The target is a bacterial DUF3291 domain-containing protein: MYVSVTGLKPKGFMGWIRFWVLTIPASRHAQNAEGVLLCAFTSRHHVQHTLTVWQSKDHMLAYRSSPNHVRAMQHFSKIGSGKVYGYETNAMPDWDEALAAWDQHGQEH

The starting binder is a nanobody, numbered sequentially rather than by an antibody scheme: DVQLVESGGGLVQAGGSLRLSCAASGFTDGILLMYWGRQAPGKGREWVSGIVMPGGRKAYASSVKGRFTISRDNAKNTLYLQMNNLKPEDTALYYCARIDLGPGFNFVQYWGQGTQVTVSS

Predicted complex (target, then binder):
């Protein structure tokens, strides 16, 4: 399995609203993607996190290069700054595991 | 209260078959994923197979694909794992897990206690 964790700090209250306006349709698209197992969200310390779990890294890379995902990323980059981290695993993650990995290893975007 | 109860484990010879069941109770209609995992003695947990909701898409770890079949009876709220052509390497505690939609599109994960599967040569 491959895990992708993102974190984005939206600019102000309006950035938070725009985050969710963009996230709801993007989450529906991710949930229908080939090889996805889980798509979920949480907020910690004013950072909005996205967790996706995939059968393989190739499934995640195919999703990430899709036109809908590329368009969504262009909009997200305008509302805040963020980090992304991905890793291989044999077990379904919990938030504490995923966010610890994201904090330690995340690449700025 | 929410509950996951596994059954159907036991001792079987290599090449044999077992069918595991996981009865779920007390849950609401917020399901995202139901899956089987396993843990062999002295090893970490391993994801085995799951059913993604909605749509009912089935997924398998490469180590069990073609030998194991996951299914769900929605009316009985029960998850099944049919295990065929069992190998000694399949010996583990098999646990049922369920991921439900939480507040703010978060998730909540629930675990059963597990059922032991032992495959002898």
């Amino acid at each position: 399995m491959y895990v992708s964790v993102t974190g984005l700090k939206p600019k102000g209250f309006m950035g938070w609203i725009r985050f969710w306006v963009l996230t709801i349709p993007a989450s529906r698209h991710a949930q229908n993607a080939e090889g996805v197992l889980l798509c979920a969200f949480t907020s910690r310390h004013h950072v909005q996190h996205t967790l996706t779990v995939w059968q393989s890294k190739d499934h995640m890379l195919a999703y990430r290069s899709s036109p809908n995902h590329v368009r969504a990323m262009q909009h997200f980059s305008k509302i805040g700054s963020g980090k992304v981290y991905g890793y291989e695993t044999n077990a379904m993650p919990d938030w504490d595991e995923a966010l610890a990995a994201w904090d330690q290893h995340g690449q700025e975007h | 209260d929410v509950q996951l109860v596994e059954s159907g484990g036991g001792l079987v010879q290599a090449g044999g078959s077992l069918r595991l069941s996981c009865a779920a109770s007390g849950f609401t209609d917020g399901i995202l994923l139901m899956y089987w995992g396993r843990q062999a003695p002295g090893k970490g947990r391993e994801w085995v197979s799951g059913i993604v909701m909605p749509g009912g898409r089935k997924a398998y770890a490469s180590s069990v694909k073609g030998r194991f079949t996951i299914s769900r009876d929605n009316a009985k709220n029960t998850l099944y794992l049919q295990m065929n052509n069992l190998k000694p390497e399949d010996t583990a505690l098999y646990y049922c897990a369920r991921i439900d939609l939480g507040p703010g599109f978060n998730f909540v994960q629930y675990w059963g206690q597990g059922t032991q599967v032992t495959v002898s040569s």

The site spans a target strand, from Leu37 to Thr42, and nearby hydrophobic residues including Trp20, Ile24, Met92 and Trp95. The binder's CDR3 pairs backbone to backbone with that strand, while CDR1, CDR2 and framework Trp47 cover the adjoining surface. All structures here are computed, and every statement about binding comes from a prediction rather than a measurement.

What happens when CDR3 takes Gly104Asn and Asn106Ser?

Predicted binding is weaker than at the start. Position 104 only grazes the target either way. Ser106 keeps hydrogen bonds to target Phe41 and Trp95, but lacks asparagine's packing against them and its hydrogen bond to Thr42. Serine may be too short, though neither mutation is tested alone.

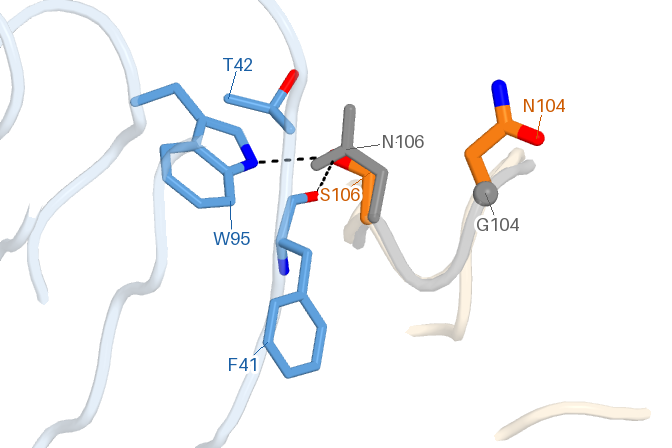
Asn106Ser and Gly104Asn, with old side chains gray, new ones orange, and target Phe41, Thr42 and Trp95 blue. In every panel, a dashed line is a polar contact in that particular model; the text counts only contacts that most of the models share.

How does the same loop respond to Asn106Val with Gln109Trp?

Predicted binding is far weaker, and the variant cannot be placed reliably. Valine has no side-chain group to replace asparagine's hydrogen bonds to target Thr42 and Trp95, while tryptophan adds bulk where glutamine just brushes target Met92 and Pro93. Either could be responsible.

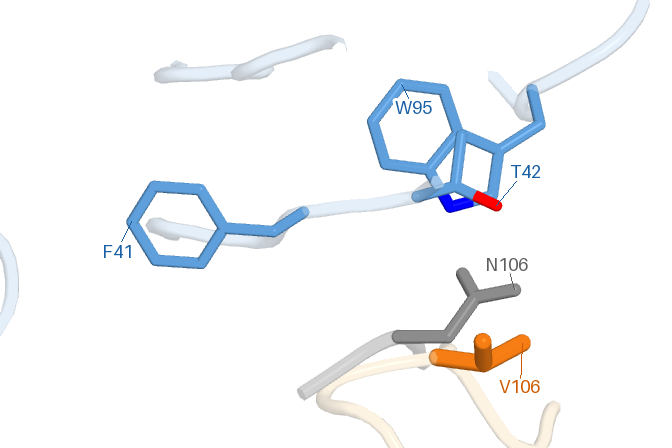
Asn106Val beside target Phe41, Thr42 and Trp95.

What about Tyr35Asp in CDR1 with Gly104Glu in CDR3?

The pair greatly weakens predicted binding and leaves the pose uncertain. Binder Tyr35 normally rests on target Met92, and binder Gly104 lies near target Trp20 and Phe41. Burying acidic groups in these nonpolar surroundings is plausibly costly.

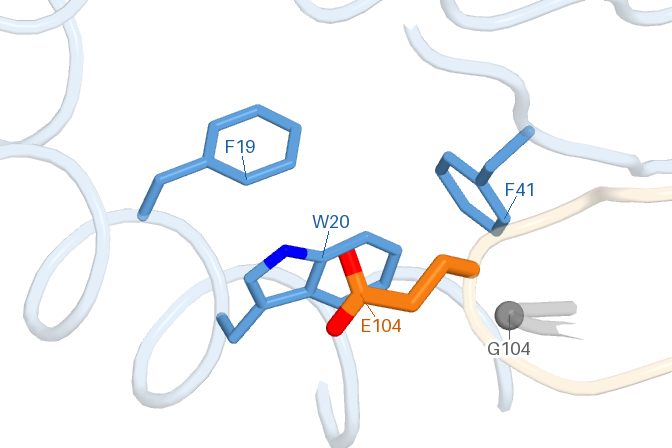
Gly104Glu overlaid on the earlier pose, near target Phe19, Trp20 and Phe41.

What does Ile99Phe do in CDR3?

Predicted binding is stronger, and this variant becomes the current lead. The ring keeps isoleucine's contacts with target Leu38 and Met92 and also reaches Trp95. Elsewhere, binder Arg45 gains a salt bridge to target Glu97, while binder Phe105 lets go of target Phe41. The benefit may come from this wider adjustment as much as from the ring.

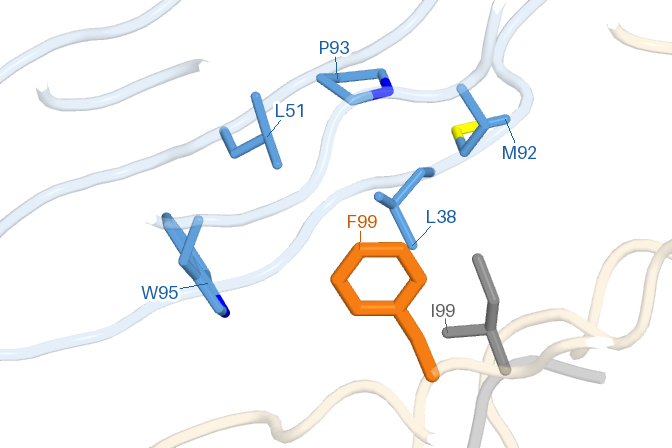
Ile99Phe among target Leu38, Met92 and Trp95.

How does Leu32Trp in CDR1 compare?

It is predicted to bind far more weakly than the current lead. Leucine fits against target Leu38 and Ala40, where an indole may be too large, although there is no dependable pose to confirm a clash.

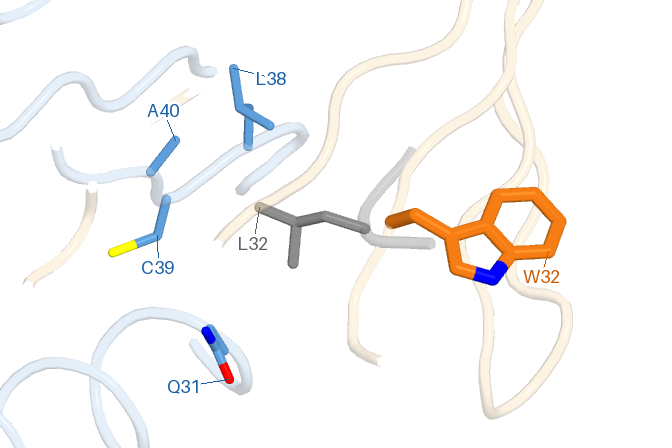
Leu32Trp overlaid on the earlier pose, near target Leu38 and Ala40.

What follows from Tyr35Phe in CDR1 and Phe105Met in CDR3?

Much weaker predicted binding follows, with no trustworthy pose. One mutation removes the hydroxyl from the ring lying on target Met92, and the other replaces the ring against target Trp20 with a flexible chain. Both look mild, and their effects cannot be separated.

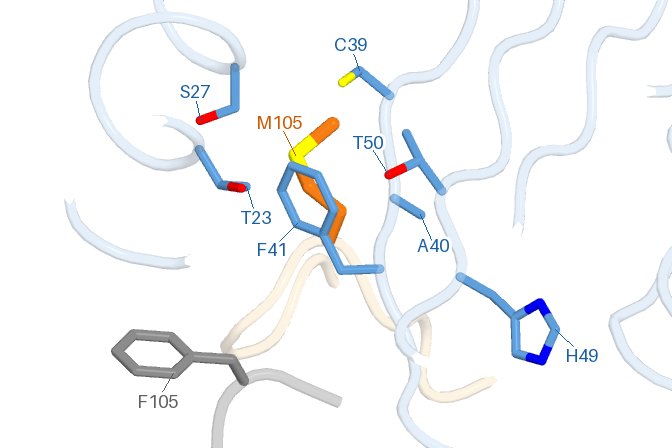
Phe105Met overlaid on the earlier pose, near target Thr23, Ser27 and Phe41.

And if CDR3 receives Leu101Arg and Phe105Leu?

Predicted binding strengthens, so both join Phe99 in the current lead. Where Phe105 touches only target Trp20, leucine also meets Ile24 and Phe41 and restores the backbone hydrogen bond to Phe41. Position 101 has no lasting contact before or after. A better fit for leucine is the likelier explanation, but arginine may contribute.

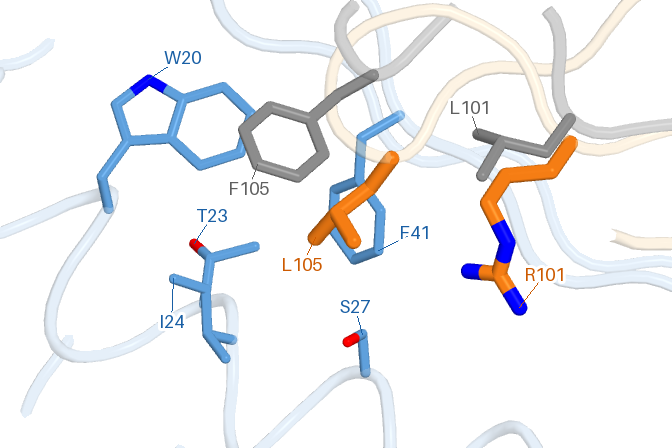
Phe105Leu and Leu101Arg with target Trp20, Ile24 and Phe41, the old binder overlaid on the new pose.

What comes of Arg57Ile in CDR2 with Leu105Ile in CDR3?

Predicted binding is far weaker, and the binder docks differently. Arg57's hydrogen bonds to target Val36 and Gln55 disappear, and Ile57 lies instead against target Trp20, Phe41 and Thr42. Ile105 ends up at target His75. Losing the polar anchor, adding a beta-branched residue, or both may drive the move.

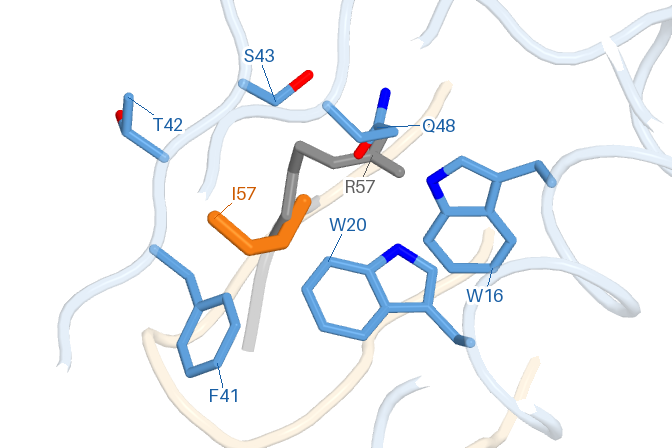
Arg57Ile with target Trp20, Phe41 and Thr42, the old binder overlaid on the new pose.

How do Ala59Ser in CDR2 and Asn106Leu in CDR3 fare?

Together they make predicted binding much weaker. Ser59 gains a hydrogen bond to target Gln55, but Leu106 merely touches target Thr42, without asparagine's hydrogen bonds to it and Trp95. Binder Leu105 also loses its backbone pairing. Leucine is close to asparagine in size, which suggests that polarity matters at 106.

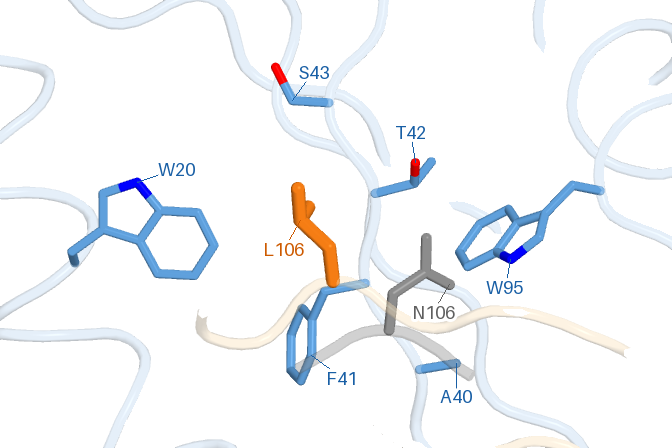
Asn106Leu beside target Phe41, Thr42 and Trp95.

What is the effect of Leu105Asp alone?

Predicted binding weakens. Aspartate leaves the target patch of Trp20, Ile24 and Phe41, forming hydrogen bonds to target Thr42 and Trp95 and a salt bridge to Arg44. Binder Trp47 loses its backbone bond to target Asn90. The new polar contacts apparently do not repay the lost packing and pairing.

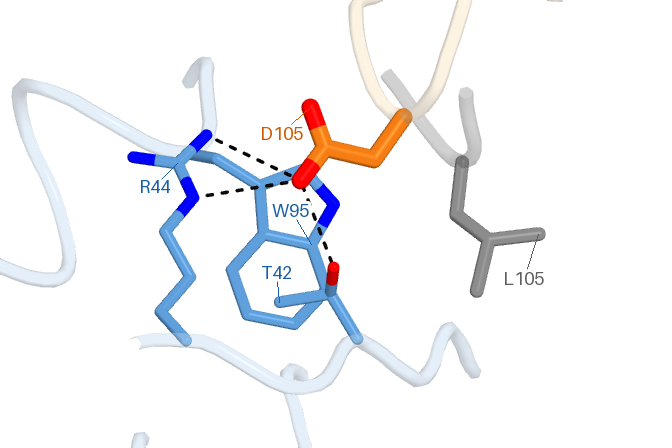
Leu105Asp with target Thr42, Arg44 and Trp95, the old binder overlaid on the new pose.

What if Arg57Ser accompanies Asn106Phe?

The prediction is for far weaker binding, without a reliable pose. Serine is probably too short to reproduce arginine's bonds to target Val36 and Gln55, and phenylalanine cannot supply asparagine's to target Thr42 and Trp95. The cost could arise in either loop.

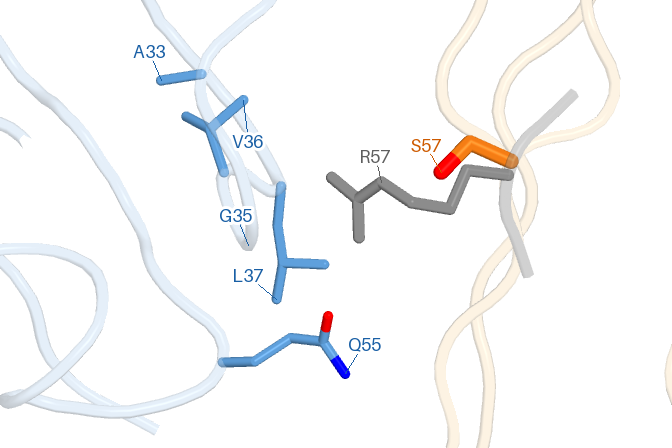
Arg57Ser overlaid on the earlier pose, near target Gly35, Val36 and Gln55.

How does the binder respond to Tyr35Trp and Leu105Trp?

Its predicted binding is much weaker. Trp35 still meets target Met92, and Trp105 keeps target Trp20 and Phe41 but misses Ile24. Binder Asn106 loses its packing on target Phe41 and its hydrogen bond to Trp95, so the added bulk may unsettle CDR3.

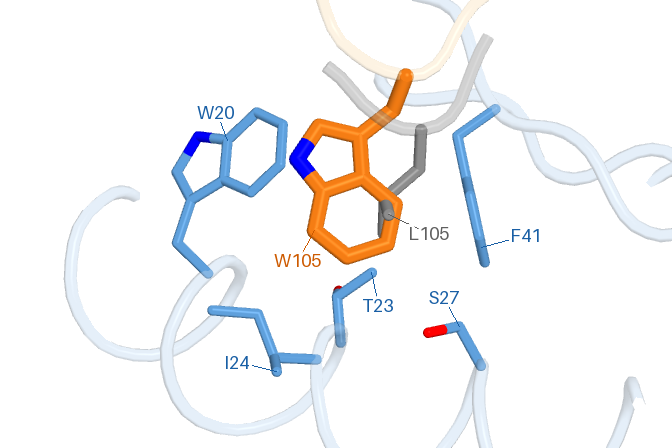
Leu105Trp facing target Trp20, Ile24 and Phe41.

What results from Val52Arg in CDR2 with Leu105Gly?

Weaker predicted binding results. Arg52 keeps valine's contact with target Leu37 and adds Gln31 and Val36, though binder Arg57 loses its bond to that valine. Gly105 preserves the backbone pairing with target Phe41 but has no side chain to cover the hydrophobic patch, which may outweigh any gain.

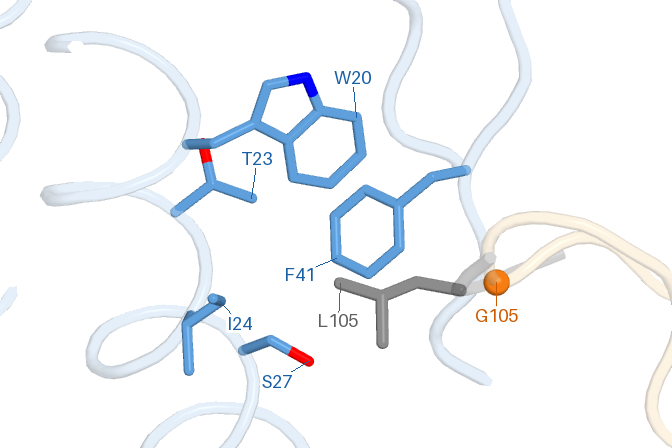
Leu105Gly facing target Trp20, Ile24 and Phe41.

Where do Tyr35Leu and Leu105Tyr take the design?

Predicted binding becomes far weaker, and the placement is uncertain. The binder loses its ring against target Met92 and gains a larger, more polar side chain where leucine meets target Trp20, Ile24 and Phe41. Either change might spoil the fit.

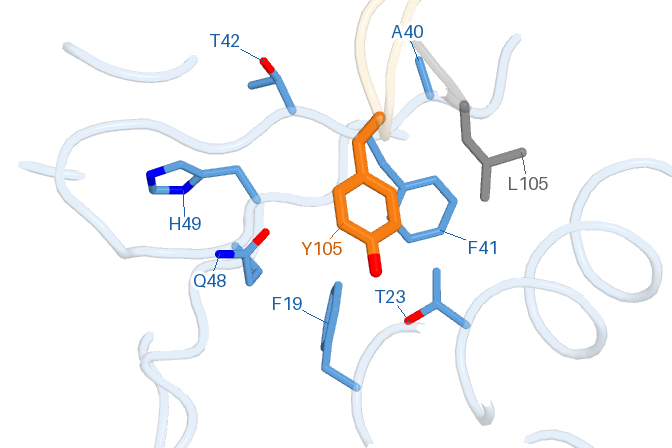
Leu105Tyr overlaid on the earlier pose, near target Phe19, Thr23 and Phe41.

What do Leu33Phe in CDR1 and Ala59Thr in CDR2 change?

They weaken predicted binding. Position 33 moves from target Met92 to Leu37 and Leu38, and position 59 from target Gln55 to Leu37. These larger residues may nudge the binder, since CDR3 loses some packing against target Ile24 and Phe41.

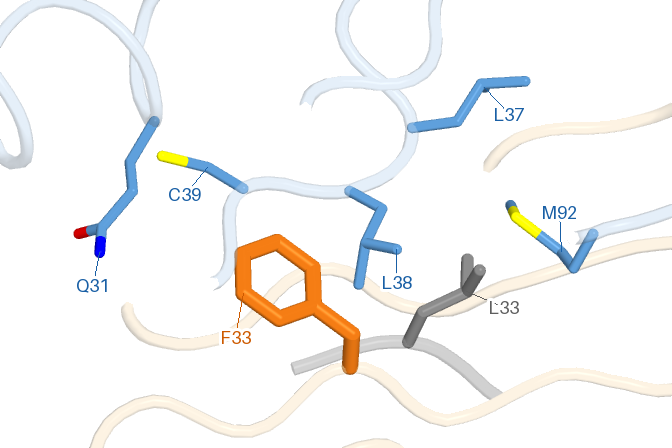
Leu33Phe near target Leu37, Leu38 and Met92.

What if Leu33Phe comes with the reversal Phe99Ile instead?

Predicted binding is about the same, so the current lead stays. Phe33 retains target Met92 and adds Leu37, while Ile99 covers target Leu38 and Met92 as the ring does. Binder Arg101 gains a hydrogen bond to the backbone of target Cys39, perhaps offsetting the packing that CDR3 again loses at Ile24 and Phe41.

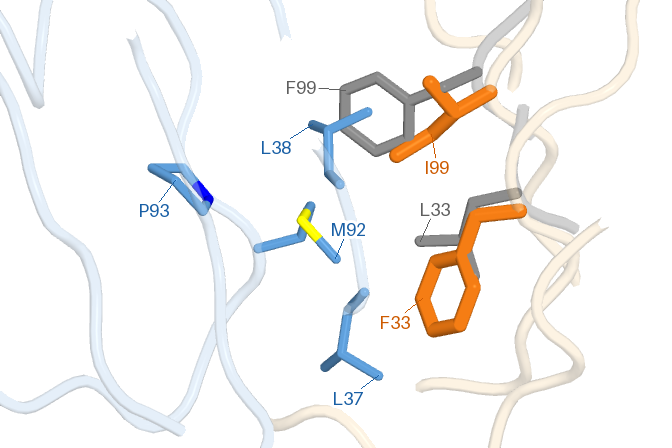
Phe99Ile and Leu33Phe with target Leu37, Leu38 and Met92.

How does Arg57Lys in CDR2 fare?

Predicted binding is essentially unchanged, and the mutation is not kept. Lysine trades arginine's contacts with target Gly35, Val36 and Gln55 for a salt bridge to Glu34. This target loop seems to accept either long, positive side chain.

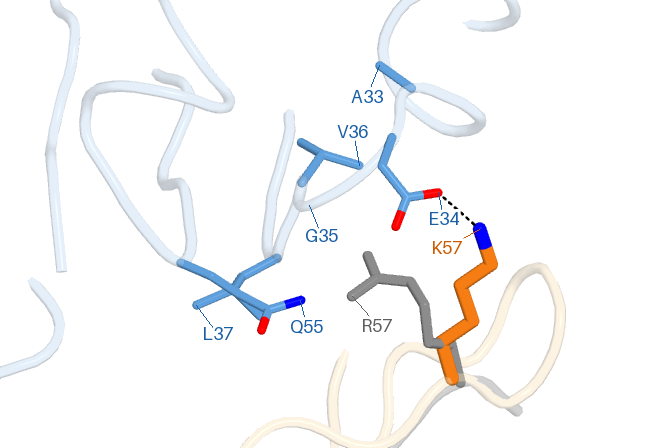
Arg57Lys near target Glu34, Val36 and Gln55.

What happens with Gly56Asp in CDR2 and Phe99Ile in CDR3?

Predicted binding is stronger, and both mutations are kept. Position 56 makes no consistent contact either way, and position 99 still touches target Leu38 and Met92. Binder Arg57 shifts from the backbone of target Val36 to those of Gln31 and Ala33, and binder Arg101 bonds to the backbone of target Cys39. Binder Leu32 and Leu33 lose packing. The mutated residues' own contacts do not explain the gain, which may be indirect.

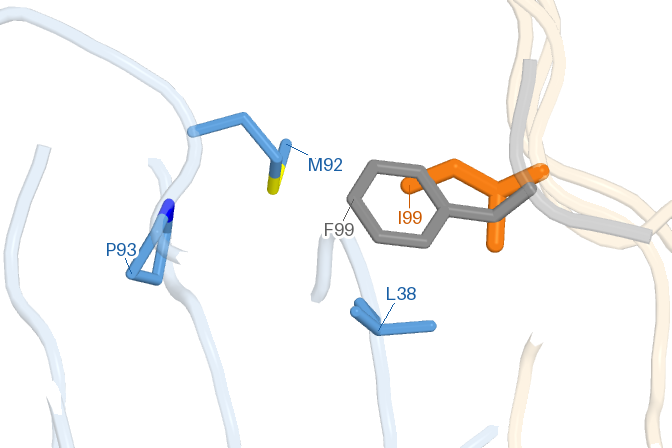
Phe99Ile beside target Leu38, Met92 and Pro93.

Which design is best overall?

It carries Gly56Asp, Leu101Arg and Phe105Leu, with isoleucine back at 99, and its predicted binding is far stronger than the start's, with a confidently modelled interface: DVQLVESGGGLVQAGGSLRLSCAASGFTDGILLMYWGRQAPGKGREWVSGIVMPGDRKAYASSVKGRFTISRDNAKNTLYLQMNNLKPEDTALYYCARIDRGPGLNFVQYWGQGTQVTVSS

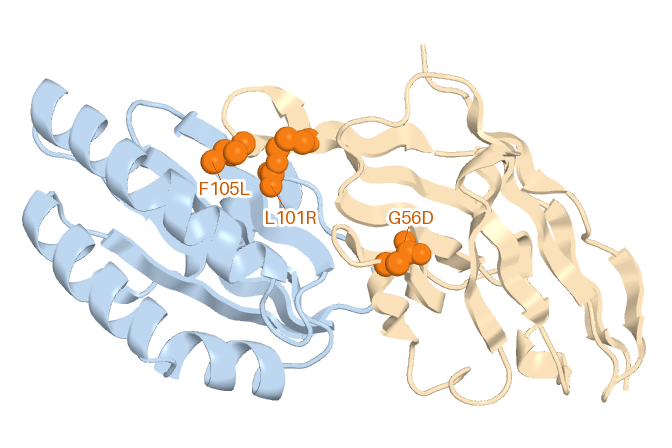
The final complex, with the target pale blue, the binder pale orange and side chains that differ from the start as orange spheres.

What does this target want from a binder?

The predictions favor a CDR3 that pairs with the backbone of target Phe41. Within it, they favor leucine at 105 against target Trp20, Ile24 and Phe41, and asparagine at 106 for hydrogen bonds to target Thr42 and Trp95. Position 99 can use isoleucine or phenylalanine to cover target Leu38 and Met92. Binder Phe107 and Trp47, never varied, add hydrophobic packing, as do Tyr35 and Val52. At the rim, a long positive side chain suits 57, and binder Arg101 can reach the target backbone.

The predictions disfavor tryptophan at 32 and aspartate at 105. Every variant replacing binder Tyr35, Asn106 or Leu105 also has weaker predicted binding, though nearly all carry a second mutation. New contacts elsewhere seldom appear to compensate for disturbing the fit of CDR3.